Scientist: The target is an EthD domain-containing protein from Coleophoma: MPATVTLIYPLPTDTNAKPFDFTYYAEKHMPMVYEYWSSVGMTGYKVTKLEADSGYSTLCTLEWESAAAFRTAHSNQDVSTKIFGDIPNFSTVSPGIFVVGEVVASK

The starting nanobody, numbered sequentially, is: QVQLVESGGGLVQAGGSLRLSCAVSGRTFSNYGMGWFRQAPGKEREFVATILFNGLLTLYADSVKGRFTISRDTAKNMVFLQMNSLKIEDTALYYCAVSNNLNVDLARKAEEYDYWGQGTQVTVSS

Backbone model:
């Protein structure tokens, strides 16, 4: 069953914090993630800039062949360290939501 | 004032399981790592596991990988260590630790953690 991995970054509570860096995320971070994970079951991704009044800056949706494929890929500590260790380069906050789900419908 | 309180230690036979808990109070950390270290008598404190980025990244010492699972409850500001298939070599005082702005490349180093609990004893008997 195809799966999605959803990450949602909140707006920082510190008003002096740098905003989410969409240019770095789209041009550097996500291409690196795809390079690592496309061979192990990641099939695509979308990055969405959320409306400011939502309380969140960023939605990232990863498309995977299966939840099991994601869990296996995620368990590789060396790769996961490179991928998630990159967070400080584009966000001053950790994702507030990180969930894995099974796709039950799409069009 | 930041406090870390571990619980869940005890005496268990080899092959058994324990679940450790750590409650963190005093303030909320924005970009912190939460981890477990252990110290056997006469030895240096050694890394066991850490959880970063609200659960996106979990790291384990090779000696516990596949047997131990770190997890957290962000709403309750707690971290847990599920220890399965326990061995005599796992006998130690287990410490919970947190750090603000933990460097991922140094996450296995005790020096990178700012706050420590008093520890909970785990004793594995044959």
């Amino acid at each position: 069953m195809p799966a999605t991995v959803t990450l949602i970054y909140p707006l920082p509570t510190d008003t002096n914090a740098k905003p989410f860096d969409f240019t770095y995320y789209a041009e550097k971070h996500m291409p690196m993630v795809y390079e690592y994970w496309s061979s192990v079951g990641m099939t695509g991704y979308k990055v969405t800039k959320l409306e400011a009044d939502s309380g969140y800056s960023t939605l990232c949706t990863l498309e995977w062949e299966s939840a099991a494929a994601f869990r296996t890929a995620h368990s590789n500590q060396d790769v996961s360290t490179k991928i998630f260790g990159d967070i400080p380069n584009f966000s001053t906050v950790s994702p507030g939501i990180f969930v894995v789900g099974e796709v039950v419908a799409s069009k | 004032q930041v406090q870390l309180v571990e619980s869940g230690g005890g005496l268990v036979q080899a092959g058994g399981s324990l679940r450790l808990s750590c409650a963190v109070s005093g303030r909320t950390f924005s970009n912190y790592g939460m981890g477990w270290f252990r110290q056997a008598p006469g030895k240096e404190r050694e890394f066991v596991a850490t959880i970063l980025f609200n659960g996106l990244l979990t790291l384990y010492a090779d000696s516990v990988k596949g047997r131990f699972t770190i997890s957290r409850d962000t709403a309750k500001n707690m971290v847990f260590l599920q220890m399965n298939s326990l061995k005599i070599e796992d006998t130690a005082l287990y410490y919970c630790a947190v750090s603000n702005n933990l460097n991922v490349d140094l996450a296995r180093k005790a020096e990178e953690y700012d706050y420590w609990g008093q520890g909970t004893q785990v004793t594995v008997s044959s």

All structures and changes in binding here are predicted, not measured.

In the first trial, what happens to affinity when L57→Y enters the binder?

Colleague: Predicted affinity falls, so the starting design remains our template, the best so far. In CDR2, L57 rests against target S80 and T81. Tyrosine adds target F84 and a hydrogen bond to T81, but binder F53 loses target G85. The larger ring may disturb the loop's fit.

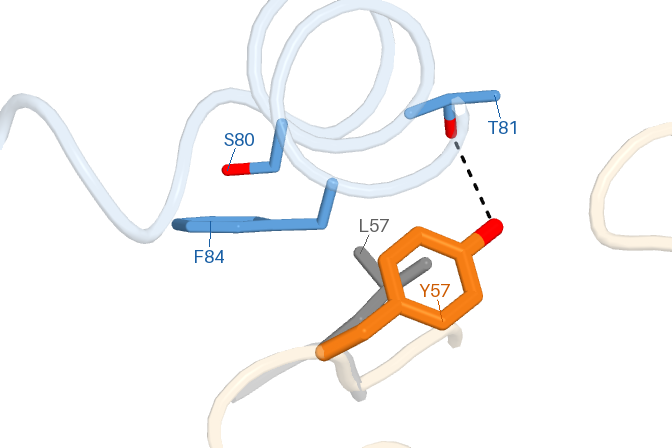
L57→Y beside target S80, T81 and F84, with the old side chain gray, the new one orange and target residues blue. These views use one predicted model apiece and draw its polar contacts as dashes; a bond that most other predictions lack is treated as absent in the text.

Scientist: Tell me if G55→P + L56→H compromises binding.

Colleague: Yes, predicted binding suffers badly. In CDR2, G55 only grazes target F98, but L56 nestles among target L7, F84, P95 and F98. The variant cannot be placed reliably, so its contacts are unknown. Proline might strain the loop, or histidine might be too polar for that patch.

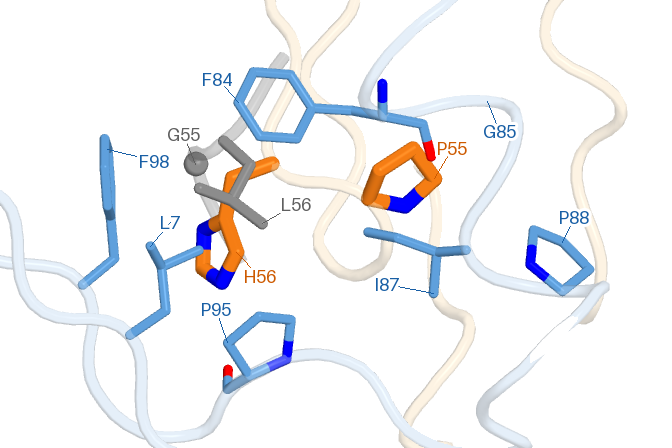
G55→P + L56→H laid onto the template's pose, near target L7, F84, P95 and F98.

Scientist: Is L52→F + L102→M predicted to improve on the template?

Colleague: Yes, and both replacements carry forward. Binder position 52 in CDR2 makes no lasting target contact either way. In CDR3, M102 reaches target P88 where leucine had no steady partner, while binder F53 loses target G85. The new hydrophobic contact may help, but neither replacement is tested alone.

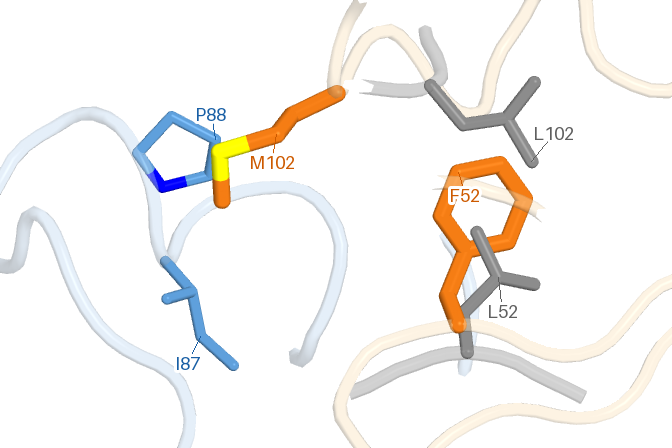
L52→F + L102→M with target I87 and P88.

Scientist: Is binding diminished with N54→F + N103→Y?

Colleague: Yes, greatly, by prediction. Binder position 54 goes from brushing target S94 and P95 to brushing P95 and G96, so its ring finds little support. In CDR3, Y103 gains target P88. However, binder N31 loses target V93 and its hydrogen bond to the T92 backbone, which may outweigh the added packing.

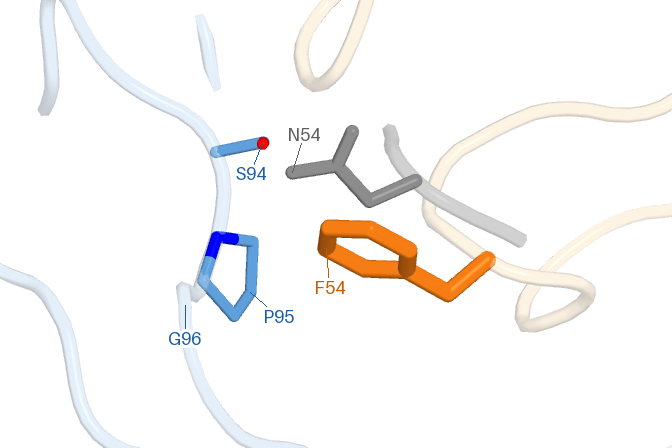
N54→F beside target S94, P95 and G96.

Scientist: Is binding worse or better with N31→M?

Colleague: Better in the prediction, and this becomes the template. In CDR1, N31 hydrogen-bonds to target T92 and S94 and touches V93. Methionine gives up those bonds but lies across all three residues plus I87 and P88. Binder F53 also gains target P88. This partly hydrophobic surface seems to prefer a long, flexible, nonpolar side chain.

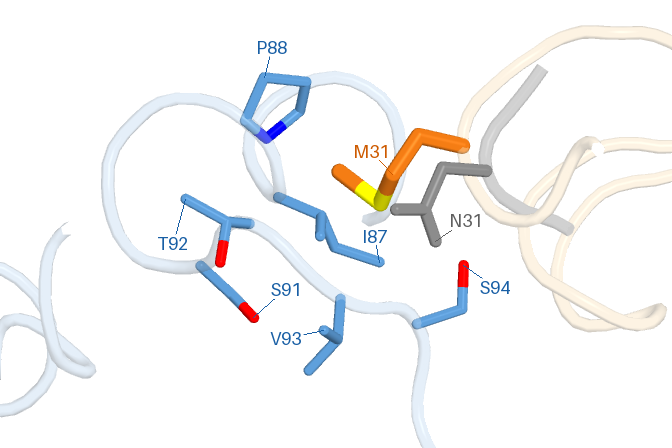
N31→M with target I87, P88 and S91 through S94.

Scientist: Does M34→V + S99→N weaken or strengthen binding?

Colleague: It strengthens modelled binding, and both join the template. Neither binder position, 34 in CDR1 or 99 in CDR3, steadily touches the target before or after. Binder S30 swaps a hydrogen bond with target S94 for one to the T92 backbone, and binder M102 leaves target P88. The benefit may be indirect, through loop shape.

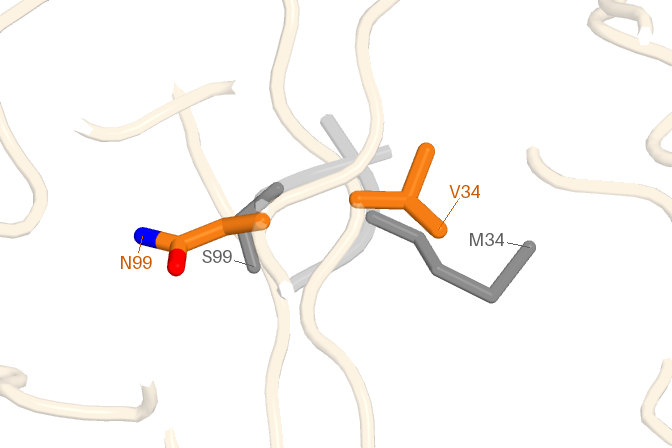
M34→V + S99→N, with no target residue near enough to draw.

Scientist: What happens to affinity with F53→L + L57→Q?

Colleague: Expected affinity falls sharply. In the template's CDR2, F53 covers target F84, I87 and P88, while L57 covers target S80, T81 and F84. No dependable pose emerges for the variant. Shrinking one hydrophobic side chain and making the other polar plausibly undermines the packing around target F84.

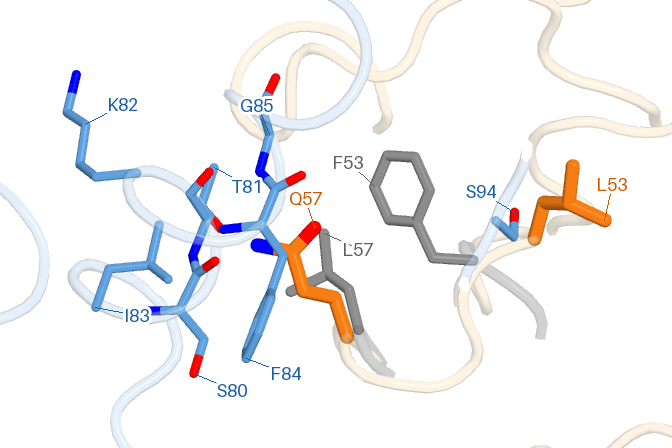
F53→L + L57→Q laid onto the template's pose, near target S80, T81, F84 and G85.

Scientist: Tell me if L57→Y + L59→M compromises binding.

Colleague: Yes, severely, as modelled. Binder Y57 keeps leucine's partners and again hydrogen-bonds to target T81. Nearby, L59 sits against target Q77, whereas methionine merely skims Q77 and T81. Binder S30 loses its bond to target T92, and binder M31 loses target I87, so the cost may extend into CDR1.

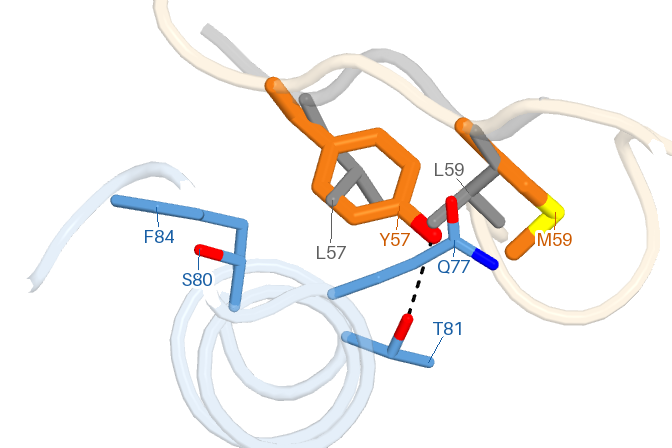
L57→Y + L59→M beside target Q77, S80, T81 and F84.

Scientist: Is N54→K + T58→L predicted to be an improvement?

Colleague: No, a large step backward. In this template, N54 hydrogen-bonds to the backbone of target P95; lysine instead leans on target S94. Position 58, also in CDR2, only grazes target Q77 either way, and binder L57 loses target F84. The missing bond is a plausible cause, though the trial cannot separate the replacements.

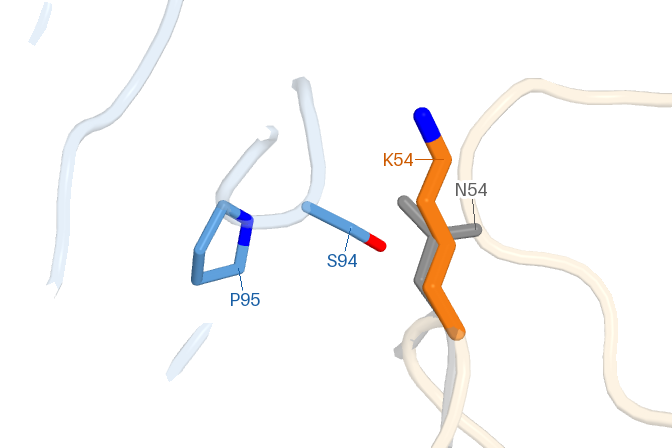
N54→K beside target S94 and P95.

Scientist: Is binding diminished in the S30→Y variant?

Colleague: Yes, computed binding is much diminished. The small CDR1 serine hydrogen-bonds to the backbone of target T92, whereas tyrosine bonds to and rests on target D14. Binder L57 also loses target F84. Tyrosine is probably too long to put its hydroxyl where serine's fits.

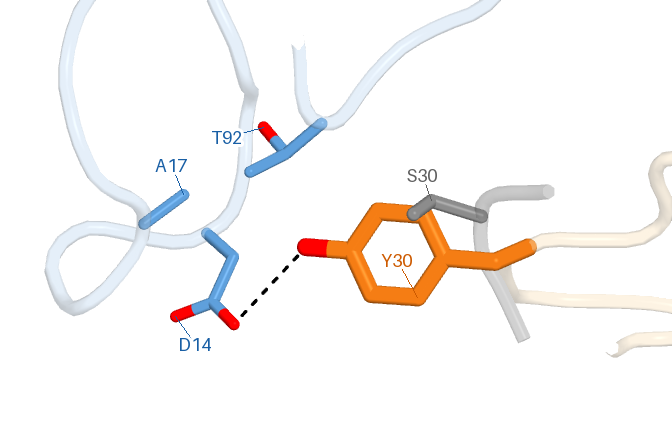
S30→Y with target D14, A17 and T92.

Scientist: Is binding worse or better with M31→L + L59→M?

Colleague: It is predicted to be worse. Binder L31 keeps methionine's partners except target I87, perhaps because leucine has less reach. Binder M59 holds target Q77 and adds T81, while binder L57 loses target F84. Either replacement could be responsible.

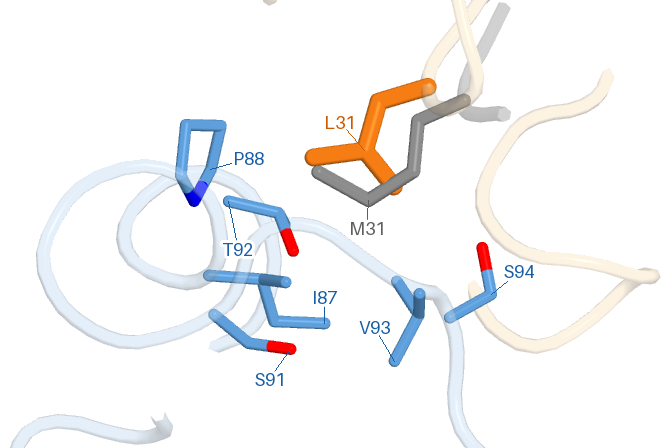
M31→L with target I87, P88 and S91 through S94.

Scientist: Does F53→K weaken or strengthen binding?

Colleague: It greatly weakens predicted binding. The binder's ring on target F84, I87 and P88 gives way to a lysine that just brushes target S94. The pose shifts, and binder M31 loses target I87 and P88. A charged side chain appears ill suited to this hydrophobic patch.

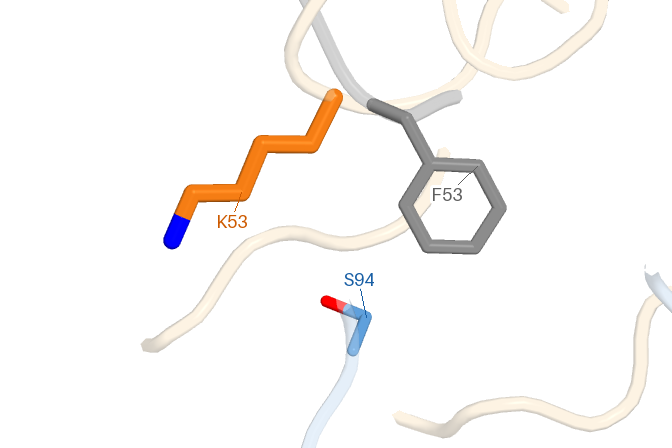
F53→K near target S94, with the template laid onto the variant's pose.

Scientist: What happens to affinity with N54→F + L56→I?

Colleague: Computed affinity drops steeply. Binder F54 cannot make asparagine's hydrogen bond to target P95. Binder I56 keeps its backbone bond to target H74 but loses L7, possibly because isoleucine branches closer to the backbone. CDR1 also loses contacts. Both replacements may contribute.

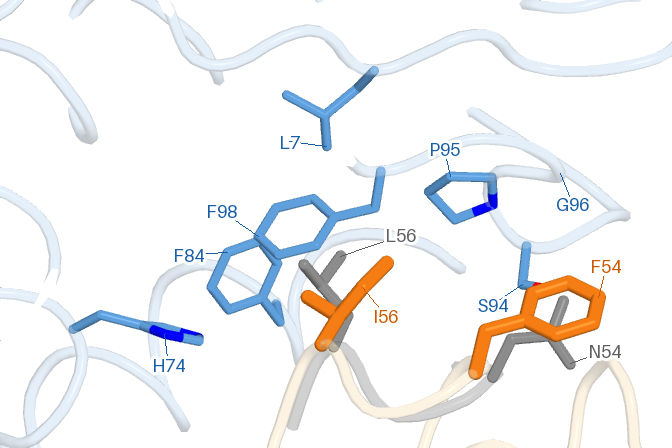
N54→F + L56→I among target L7, H74, F84, P95 and F98.

Scientist: Tell me if F53→Y compromises binding.

Colleague: Yes, binding is expected to suffer. Binder Y53 keeps target F84 and I87 and hydrogen-bonds to the F84 backbone, but lets go of P88. The bond may not repay the lost packing and the cost of taking a hydroxyl out of water.

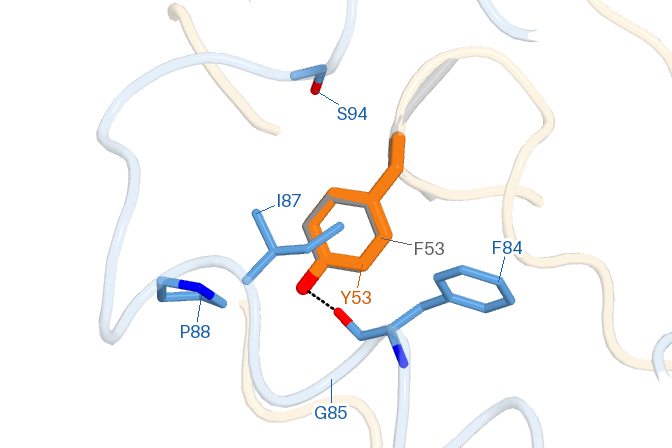
F53→Y beside target F84, G85, I87 and P88.

Scientist: Is L56→F predicted to improve on the template?

Colleague: No, it falls far behind. Binder F56 gains target I87 and S94 but loses L7. Meanwhile, binder M31 loses target I87 and P88, and binder S30 loses its bond to target T92. The bulkier ring seems to fit differently, at CDR1's expense.

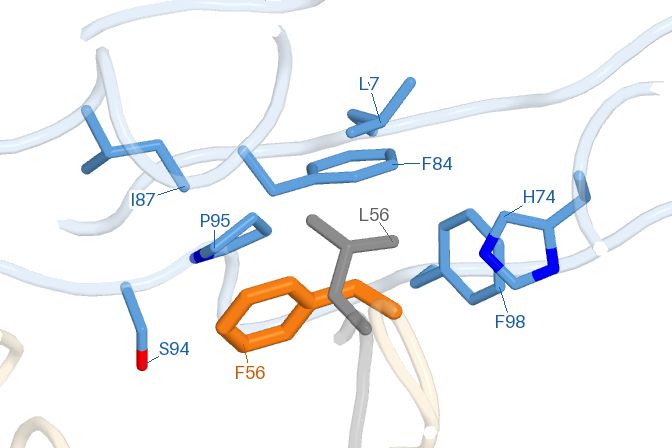
L56→F among target L7, F84, I87, S94, P95 and F98.

Scientist: Is binding diminished with D105→E?

Colleague: No, predicted binding is about the same, and the template stays. In CDR3, D105 forms a salt bridge with target K82. Glutamate preserves it and adds packing against target T81 and K82, suggesting that either acid's length fits.

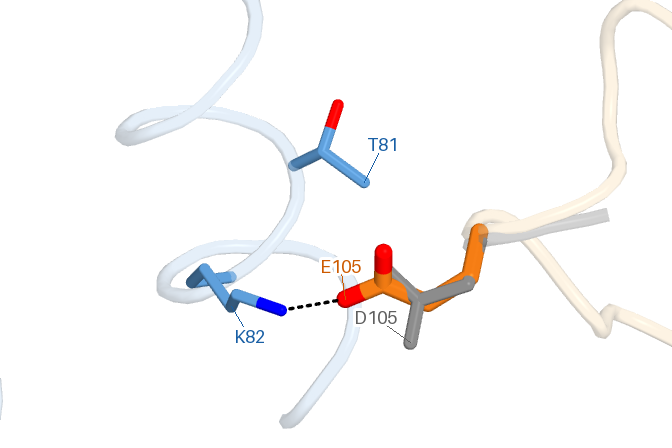
D105→E beside target T81 and K82.

Scientist: Which design is best overall?

Colleague: The one carrying N31→M + M34→V + L52→F + S99→N + L102→M. It is predicted to bind far better than the start, with a confidently modelled interface: QVQLVESGGGLVQAGGSLRLSCAVSGRTFSMYGVGWFRQAPGKEREFVATIFFNGLLTLYADSVKGRFTISRDTAKNMVFLQMNSLKIEDTALYYCAVNNNMNVDLARKAEEYDYWGQGTQVTVSS

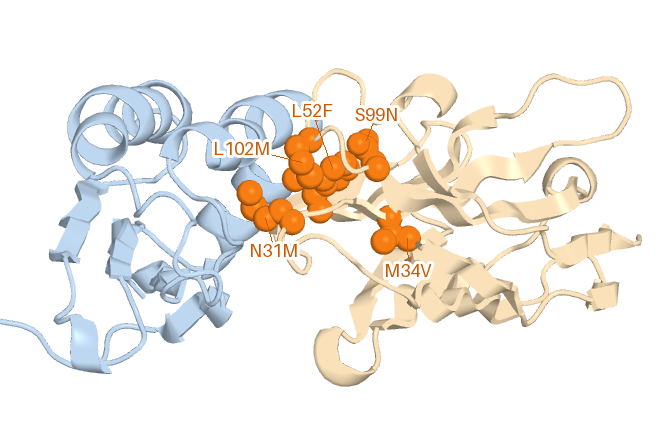
The final complex, with the target pale blue, the binder pale orange and side chains that differ from the start as orange spheres.

Scientist: What does this target want from a binder?

Colleague: The predictions favor closely fitted nonpolar side chains around target F84, I87 and P88. That means flexible methionine at binder position 31, phenylalanine at 53, and leucine at 56, where it reaches target L7 and F98. Binder L57, L59 and V104 cover the target helix from Q77 to G85.

Around that core, they favor small polar residues, binder S30 and N54, bonding to the backbone of target T92 and P95. Either acid at binder position 105 pairs with target K82, and the backbones of binder L56 and Y60 bond to target H74 and Q77.

They argue against charge or a hydroxyl at binder position 53, aromatic bulk at 30, 56 or 57, and probably large residues at 54, although those appear only in paired replacements. An added hydrogen bond or contact often fails to improve predicted binding when existing packing is lost along with it.